A glutamate on an exposed helix is the landmark of this site on a bacterial four helix bundle protein, and both chains of the starting antibody Fv reach toward it. All structures and binding outcomes here are computational estimates, and none has been measured.

Target: MRVWSGGVALAEAVYAATRTFPEDERFGLTSQLRRAAVSIPSNIAEGWGRGSRADYRRFVIVARGSLYEVETQLLLSHRFGFLAQEAYADLRNQTQALSRQLQAMVRSLSASPQSP

Starting design: VH: EVQLQESGPSLVKPSQTLSLTCSVTGDSQTSNSWSWIRKFPGNKLEYMGYIEPQGEQYYHPSLKSRISITRDTSKNQYYLQLNSVTTEDTATYYCARAAYYYWGQGTSVTVSS VL: DIVLTQSPATLSVTPGDSVSLSCRASQSVSKMLHWYQQKSHESPRLLIKYASLLLSGIPSRFSGSGSGTDFTLSINSVETEDFGMYFCQQGKEDPTTFGGGTKLEIK

A model of the two together, with the target as the first chain:
Amino acid sequence: MRVWSGGVALAEAVYAATRTFPEDERFGLTSQLRRAAVSIPSNIAEGWGRGSRADYRRFVIVARGSLYEVETQLLLSHRFGFLAQEAYADLRNQTQALSRQLQAMVRSLSASPQSP
Amino acid sequence: EVQLQESGPSLVKPSQTLSLTCSVTGDSQTSNSWSWIRKFPGNKLEYMGYIEPQGEQYYHPSLKSRISITRDTSKNQYYLQLNSVTTEDTATYYCARAAYYYWGQGTSVTVSS
Amino acid sequence: DIVLTQSPATLSVTPGDSVSLSCRASQSVSKMLHWYQQKSHESPRLLIKYASLLLSGIPSRFSGSGSGTDFTLSINSVETEDFGMYFCQQGKEDPTTFGGGTKLEIK
């Protein structure tokens, strides 16, 4: 499943990037970023396990919300000087790719199987 | 499927402004960050600067007084201007998407009288 | 700026040999170290991110290791297509910087 694998890769990258954050951020942006990043693949996996299309869609929408949170917190981390330009650019490339995948998934799970 | 292509002059006289264009296909300029990197004779690579999706520019401190990176989102192009060039600016210039998975082919620029 | 020192400058080998290329940083870059290959007449190609993460489509004979200041790119059983320049790059601090390169050439 490509979207789940992308979510796992993003979480791994967030953990790597946040290892260099100031110690003062351990319960701030470090913790918040890691929690939001882990939530993305976790919700995709849970939605997959529910067995109904409506439940799967709902969990994919939750995962998309967590992705927007990650994007905001990455920008803040960069603006505060915790996250260098290349690390920010790399993580943003990953979030943008994942965002397109999640948007496509939500549309697919919303579409009528039969239409005229 | 992201593709980048540099264009501009191959020869520039000292004290003039070097102007290069990067044309982008397969991606939106406002979704990613876009960089200029150059390779000097002798294979030394130097990051020059980039422009963020929000339009903010960041430049290498050694170039900050004479570099400008801008974009035209309607043409899906971004640009390098380097003022007051010297022969030490002779290099192959690359445009690249930041995090550097996608690069242009490079354009050779010689600064000579 | 963080200086990256690559060694050796040139490495001459026969296809089938296994090799290691070194990159040393002037201060810790944690795992924020990336490796590129540049063949003649081509643009740089990203091989490895974050010291050890092999990119999709890169042959498994390539691997990376290290953290902090000392990093290694290894090629197990060099193939003729592997000859060219290899660069490291740090993404820990702005501005991002590159090493001087190692040329891998046929003996």
């Amino acid at each position: 499943m490509r979207v789940w694998s992308g979510g796992v890769a993003l979480a791994e990258a967030v953990y790597a990037a946040t290892r260099t954050f100031p110690e003062d951020e351990r319960f701030g942006l470090t913790s918040q970023l890691r929690r939001a990043a882990v939530s993305i693949p976790s919700n995709i996996a849970e939605g997959w396990g529910r067995g109904s299309r409506a439940d799967y869609r709902r969990f994919v929408i939750v995962a998309r919300g967590s992705l927007y949170e990650v994007e905001t917190q990455l920008l803040l981390s960069h603006r505060f000087g915790f996250l260098a330009q290349e690390a920010y650019a790399d993580l943003r490339n990953q979030t943008q790719a994942l965002s397109r995948q999640l948007q496509a998934m939500v549309r697919s799970l919303s579409a009528s199987p039969q239409s005229p | 499927e992201v593709q980048l292509q540099e264009s501009g002059p191959s020869l520039v006289k000292p004290s003039q402004t070097l102007s290069l264009t990067c044309s982008v296909t397969g991606d939106s300029q406002t979704s990613n960050s876009w960089s200029w990197i150059r390779k000097f004779p002798g294979n030394k690579l130097e990051y020059m600067g980039y422009i963020e999706p929000q339009g903010e520019q960041y430049y290498h401190p050694s170039l900050k007084s004479r570099i400008s990176i801008t974009r035209d989102t309607s043409k899906n192009q971004y640009y390098l201007q380097l003022n007051s060039v010297t022969t030490e600016d002779t290099a192959t210039y690359y445009c690249a998407r930041a995090a550097y998975y996608y690069w242009g082919q490079g354009t050779s620029v010689t600064v000579s009288s | 700026d963080i200086v990256l020192t690559q060694s050796p400058a040139t490495l001459s080998v026969t296809p089938g040999d296994s090799v290691s290329l070194s990159c040393r940083a002037s201060q810790s870059v944690s795992k924020m170290l990336h490796w590129y290959q540049q063949k003649s007449h081509e643009s740089p190609r990203l091989l490895i991110k974050y010291a050890s993460l092999l990119l999709s489509g890169i042959p498994s004979r390539f691997s990376g290791s290290g953290s902090g200041t000392d990093f290694t790119l290894s090629i197990n059983s060099v193939e003729t297509e592997d000859f060219g320049m290899y660069f490291c790059q740090q993404g820990k601090e702005d501005p991002t910087t590159f090493g001087g390169g190692t040329k891998l050439e046929i003996k």

Residues are numbered sequentially along each chain, not by an antibody scheme. Binder residues are marked VH or VL; unmarked ones, such as that glutamate, Glu86, belong to the target. The starting design is the first lead.

VH Glu52 hydrogen-bonds to His78, and VL Lys49 forms a salt bridge with Asp90. What does VH E52Q + VL K49H do?

Result: The modelled interaction gets much weaker, and the mutant cannot be placed reliably. Histidine is shorter than lysine and mostly uncharged, so a lost salt bridge may be responsible, though either replacement could contribute.

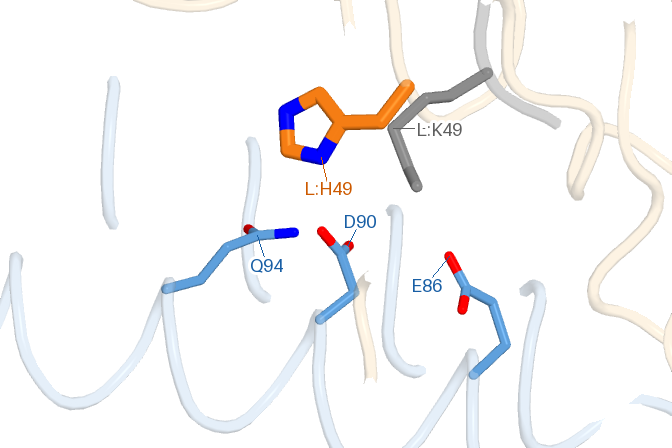
VL K49H, with the old side chain gray, the new one orange, and target Glu86, Asp90 and Gln94 blue. Dashes in these pictures mark polar contacts in a single prediction; only those that persist from model to model count as bonds in the text.

VL His34 hydrogen-bonds to Glu86, while VL Asp94 rests against Ala84 and Gln85 and bonds to the latter's backbone. How does VL H34F + VL D94S fare?

Result: A predicted loss. The phenylalanine finds no lasting contact, and the serine only grazes Gln85. Giving up polar contacts at both positions probably explains the decline.

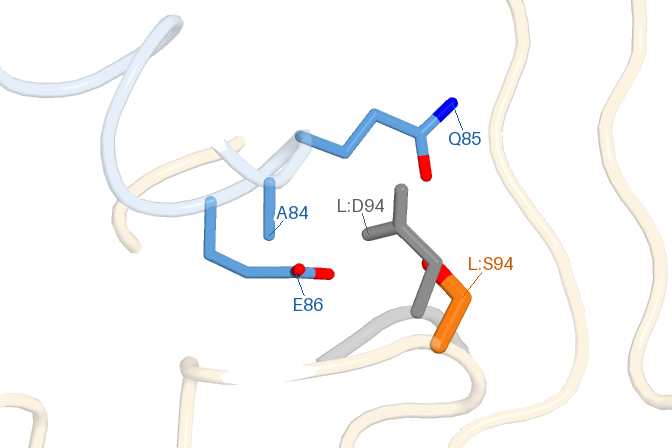
VL D94S beside target Ala84, Gln85 and Glu86.

VH Tyr58 brushes Arg79. What happens in VH Y58N + VL D94N, which also changes the aspartate against Ala84 and Gln85?

Result: The modelled interaction gets weaker, with no dependable binding geometry. The Gln85 backbone may prefer a carboxylate partner, but neither mutant at VL 94 changes that position alone.

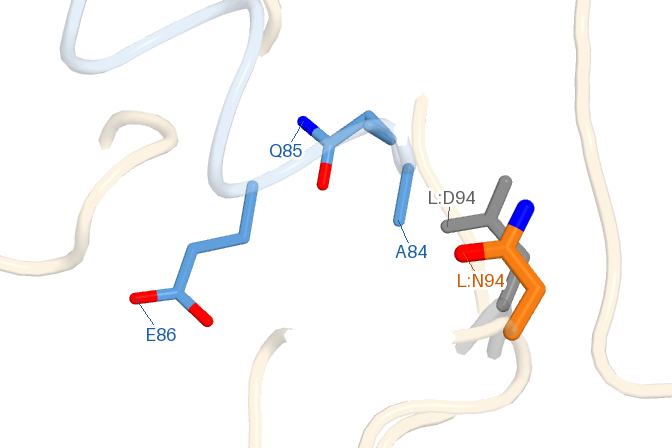
VL D94N with target Ala84, Gln85 and Glu86.

VL Gly91, in CDR-L3, lies just within reach of Ala84, Glu86 and Ala87. What follows from VL G91V?

Result: A predicted gain makes this mutant the current lead. Valine packs against Glu86, probably filling space that glycine leaves empty. Elsewhere, VL Tyr50 settles onto Ala13 and Ala16, and VL Lys31 comes near the similarly charged Arg19. VH Glu52 loses its bond to His78, which suggests that bond is dispensable.

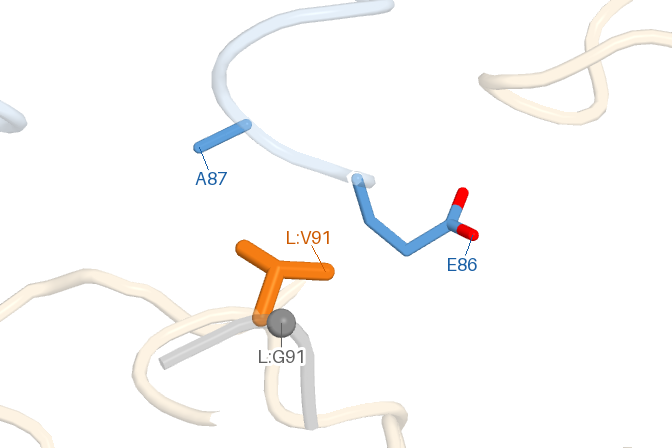
VL G91V next to target Glu86 and Ala87.

VH Ser33 skims Gln85, and VL Lys31 now sits near Arg19. How does VH S33R + VL K31F compare with the current lead?

Result: The predicted loss is large. Yet the arginine packs against Gln85 and hydrogen-bonds to its side chain and backbone, the phenylalanine lies on Arg19, and VL Ser30 meets Thr20. VL Asp94 does leave Ala84, but the contacts do not readily explain such a drop.

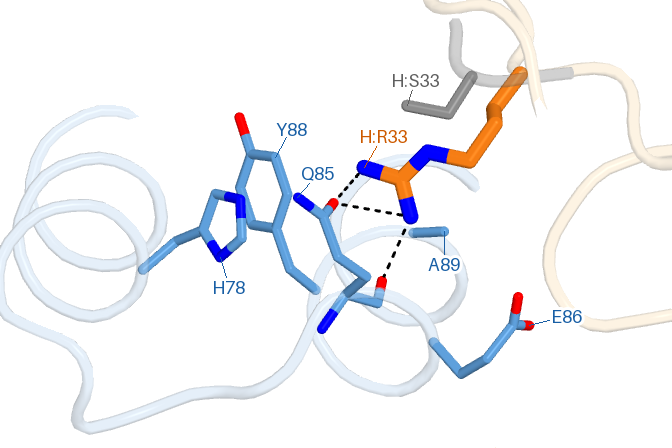
VH S33R among target His78, Gln85, Glu86, Tyr88 and Ala89.

VH Ala98 makes a backbone hydrogen bond to Asn93, and VL Lys31 still faces Arg19. What comes of VH A98S + VL K31L?

Result: The modelled interaction gets stronger, and both replacements are kept. Serine preserves the backbone bond and leucine lies against Ala16 and Arg19, although VH Ala99 slips off Ala89 and VL Leu53 off Ala13. Trading charge repulsion for nonpolar packing plausibly helps. However, the phenylalanine mutant also removes that charge, and the serine's share is unknown.

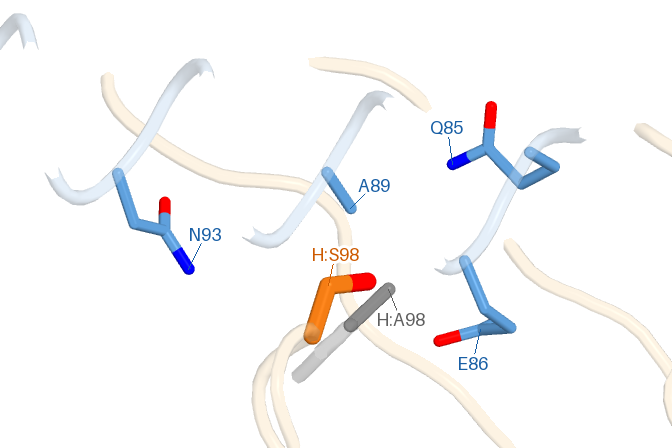
VH A98S with target Gln85, Glu86, Ala89 and Asn93.

VH Ser31, in CDR-H1, has a backbone hydrogen bond to Arg92. What is the effect of VH S31Q?

Result: Predicted binding is about the same, so the current lead stands. Glutamine gives up that bond and lightly touches Gln96, suggesting a fairly tolerant position.

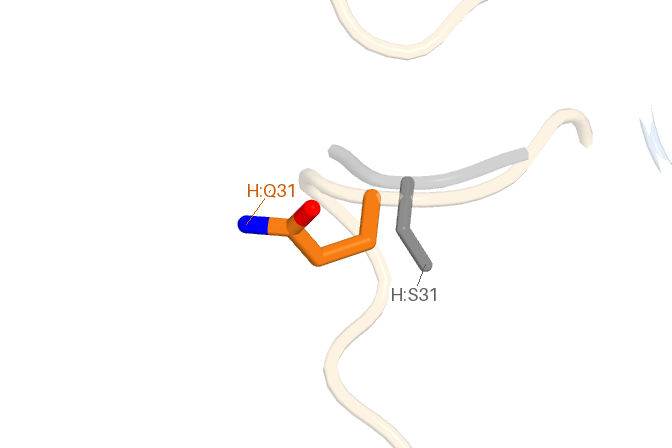
VH S31Q, with no target residue near enough to draw.

VH Ala99 rests on Asp90, and VL Gln89 grazes Glu86. Where does VH A99Y + VL Q89H take the design?

Result: To a large predicted loss, with no trustworthy placement on the target. The rings may crowd the middle of the interface, though their effects cannot be separated.

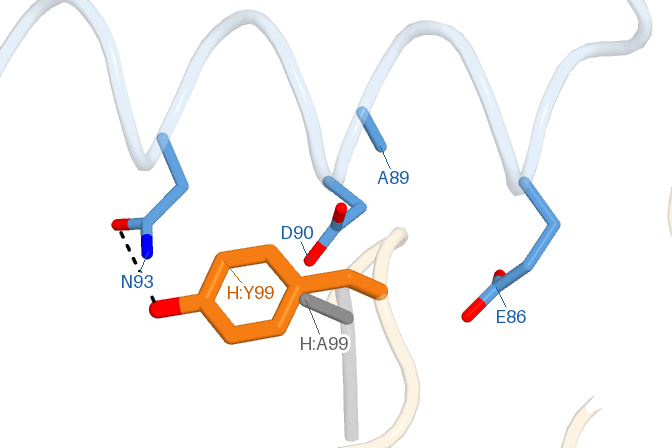
VH A99Y beside target Glu86, Ala89, Asp90 and Asn93.

With VH Ser31 bonded to Arg92 and VH Ala99 against Asp90, what does VH S31D + VH A99G bring?

Result: A predicted gain, and the pair joins the current lead. Aspartate retains the backbone bond to Arg92, while glycine exchanges packing on Asp90 for a backbone bond to Glu86. Glycine may let CDR-H3 approach the helix more closely, and aspartate may suit the positive arginine; either could account for the gain.

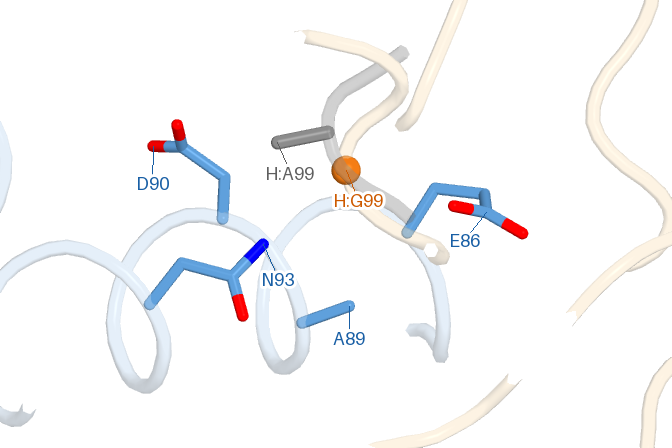
VH A99G beside target Glu86, Ala89, Asp90 and Asn93.

VH Pro53 lies against Arg92 in the starting design but has no consistent contact in the current lead. What does VH P53E change?

Result: The modelled interaction stays roughly level, and proline is retained. Glutamate only brushes Arg92, while VH Asp31 adds a backbone bond to Gln96. The opposite charges form no salt bridge, perhaps explaining the lack of benefit.

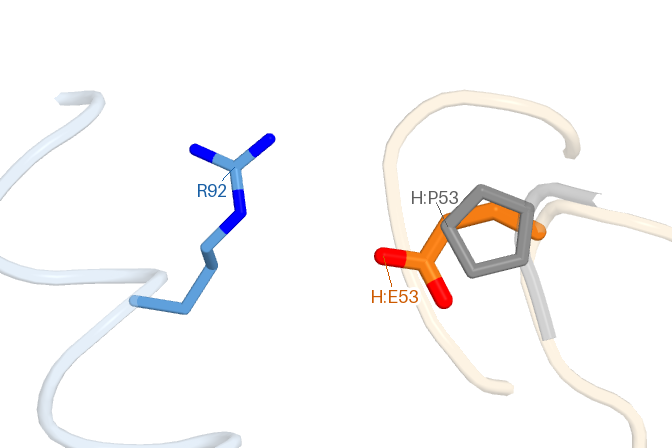
VH P53E near target Arg92.

VL Tyr50, in CDR-L2, packs against Ala13, Ala16 and Asp90 and hydrogen-bonds to that aspartate. How does VL Y50R perform?

Result: The modelled interaction gets far weaker. Arginine keeps Ala13 and forms a salt bridge with Asp90, but misses Ala16. VL Leu31 also loses Ala16, and VL Leu53 loses Glu12. A charge pair apparently cannot replace a flat ring spanning neighbouring helices.

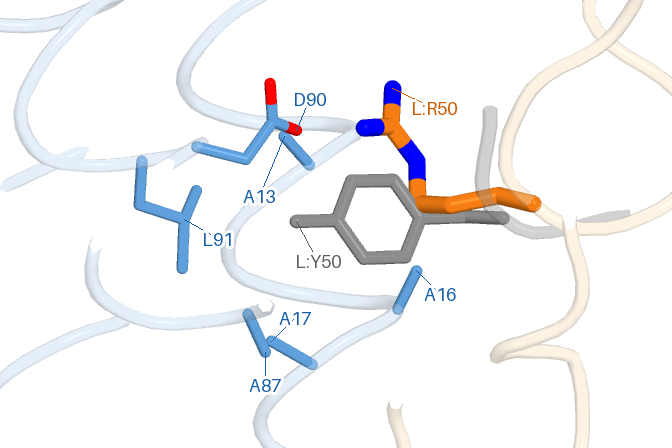
VL Y50R among target Ala13, Ala16, Ala17, Ala87, Asp90 and Leu91.

VH Asp31 and VH Gly99 make backbone bonds to Arg92 and Glu86, respectively. What happens with VH D31E + VH G99Y?

Result: A large predicted loss. Both bonds disappear as glutamate skims Gln96 and tyrosine lies on Asp90 and Asn93. VH Ser98 also loses its bond to Asn93, and VL Val91 leaves Ala87. Since VH 31 tolerates the similarly sized glutamine, the likelier cause is tyrosine wedging the loop away.

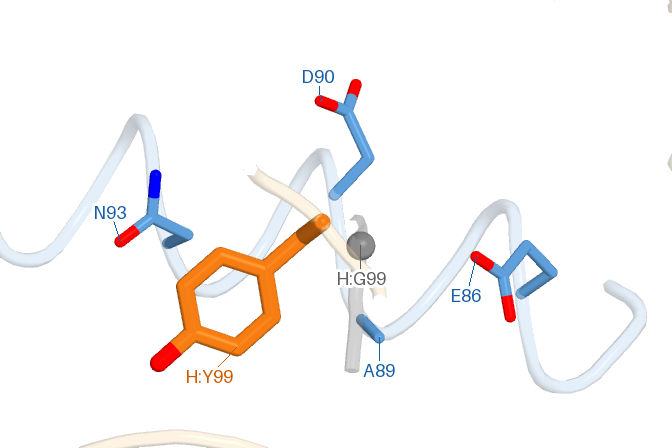
VH G99Y with target Glu86, Ala89, Asp90 and Asn93.

VL Tyr50 spans Ala13, Ala16 and Asp90, while VL Gln89 just reaches Glu86. What is the outcome of VL Y50D + VL Q89D?

Result: The modelled interaction weakens sharply, and no reliable complex emerges. Besides removing the ring, this mutant probably sets negative charges against Asp90 and Glu86.

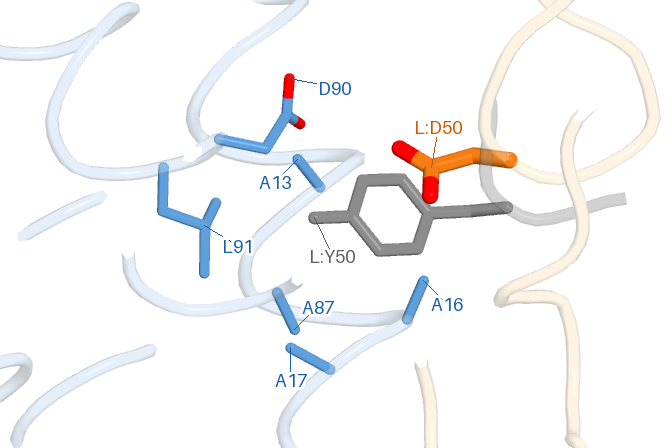
VL Y50D with target residues including Ala13, Ala16 and Asp90.

What if that same tyrosine over Ala13, Ala16 and Asp90 becomes proline, in VL Y50P?

Result: The predicted loss is again large. Proline scarcely reaches Ala16. VL Asp94 gains packing on Gln85, but VH Gly99 loses its bond to Glu86, VL Leu53 leaves Glu12, and VL Val91 leaves Ala87. Proline lacks tyrosine's reach and hydroxyl, and it may also distort the loop.

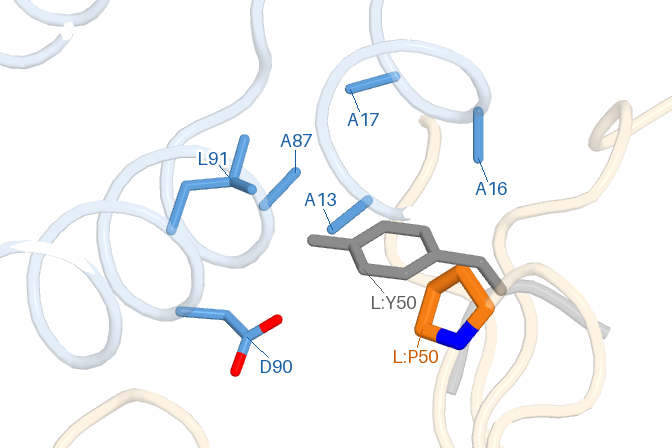
VL Y50P with target residues including Ala13, Ala16 and Asp90.

VH Tyr100, in CDR-H3, both packs against Glu86 and hydrogen-bonds to it. What does VH Y100L do?

Result: The modelled interaction gets stronger, and the replacement is kept. Leucine still packs against Glu86, which now gains packing and a hydrogen bond from framework residue VH Tyr47, while VH Tyr50 loses a bond to Gln85. The smaller side chain seems to give the glutamate room to reach a different partner.

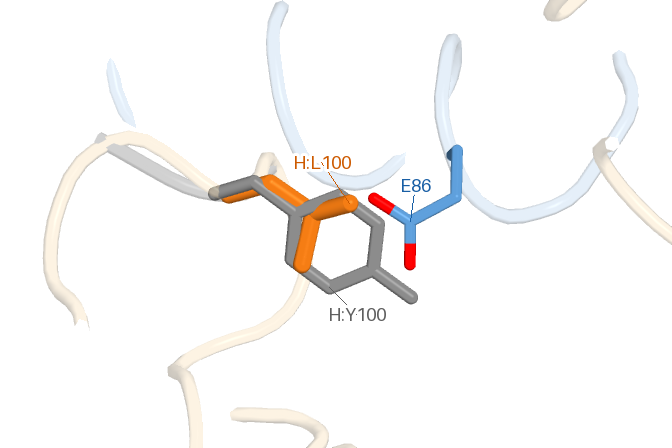
VH Y100L next to target Glu86.

The best design overall carries VH S31D + VH A98S + VH A99G + VH Y100L + VL K31L + VL G91V. Its modelled interaction is far stronger than that of the starting design, and its interface is predicted with confidence.

Final design: VH: EVQLQESGPSLVKPSQTLSLTCSVTGDSQTDNSWSWIRKFPGNKLEYMGYIEPQGEQYYHPSLKSRISITRDTSKNQYYLQLNSVTTEDTATYYCARSGLYYWGQGTSVTVSS VL: DIVLTQSPATLSVTPGDSVSLSCRASQSVSLMLHWYQQKSHESPRLLIKYASLLLSGIPSRFSGSGSGTDFTLSINSVETEDFGMYFCQQVKEDPTTFGGGTKLEIK

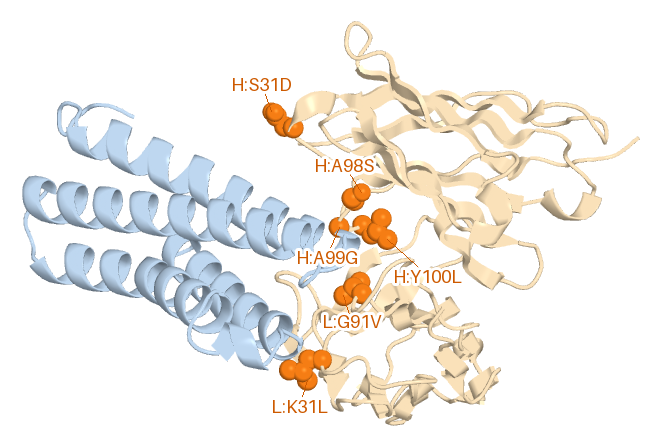
The whole final complex, with the target pale blue, the binder pale orange, and side chains that differ from the start as orange spheres.

The predictions favor a close fit around the target's Glu86, with medium-sized aliphatic side chains at VL 91 and VH 100 and hydrogen bonds from VH Tyr47 and the backbone of VH Gly99. At Asp90 they favor keeping VL Tyr50, whose ring also covers Ala13 and Ala16. Paired replacements give more tentative support to lysine at VL 49 for Asp90, aspartate at VL 94 for the Gln85 backbone, leucine at VL 31 for Ala16 and Arg19, and glycine at VH 99. VH Asp31 and VH Ser98 maintain backbone bonds to Arg92 and Asn93.

The same predictions argue against replacing VL Tyr50 and, less directly, against bulk at VH 99 or new acids facing Glu86 and Asp90. An added salt bridge or hydrogen bond is no assurance of a predicted gain, especially when nearby packing is lost.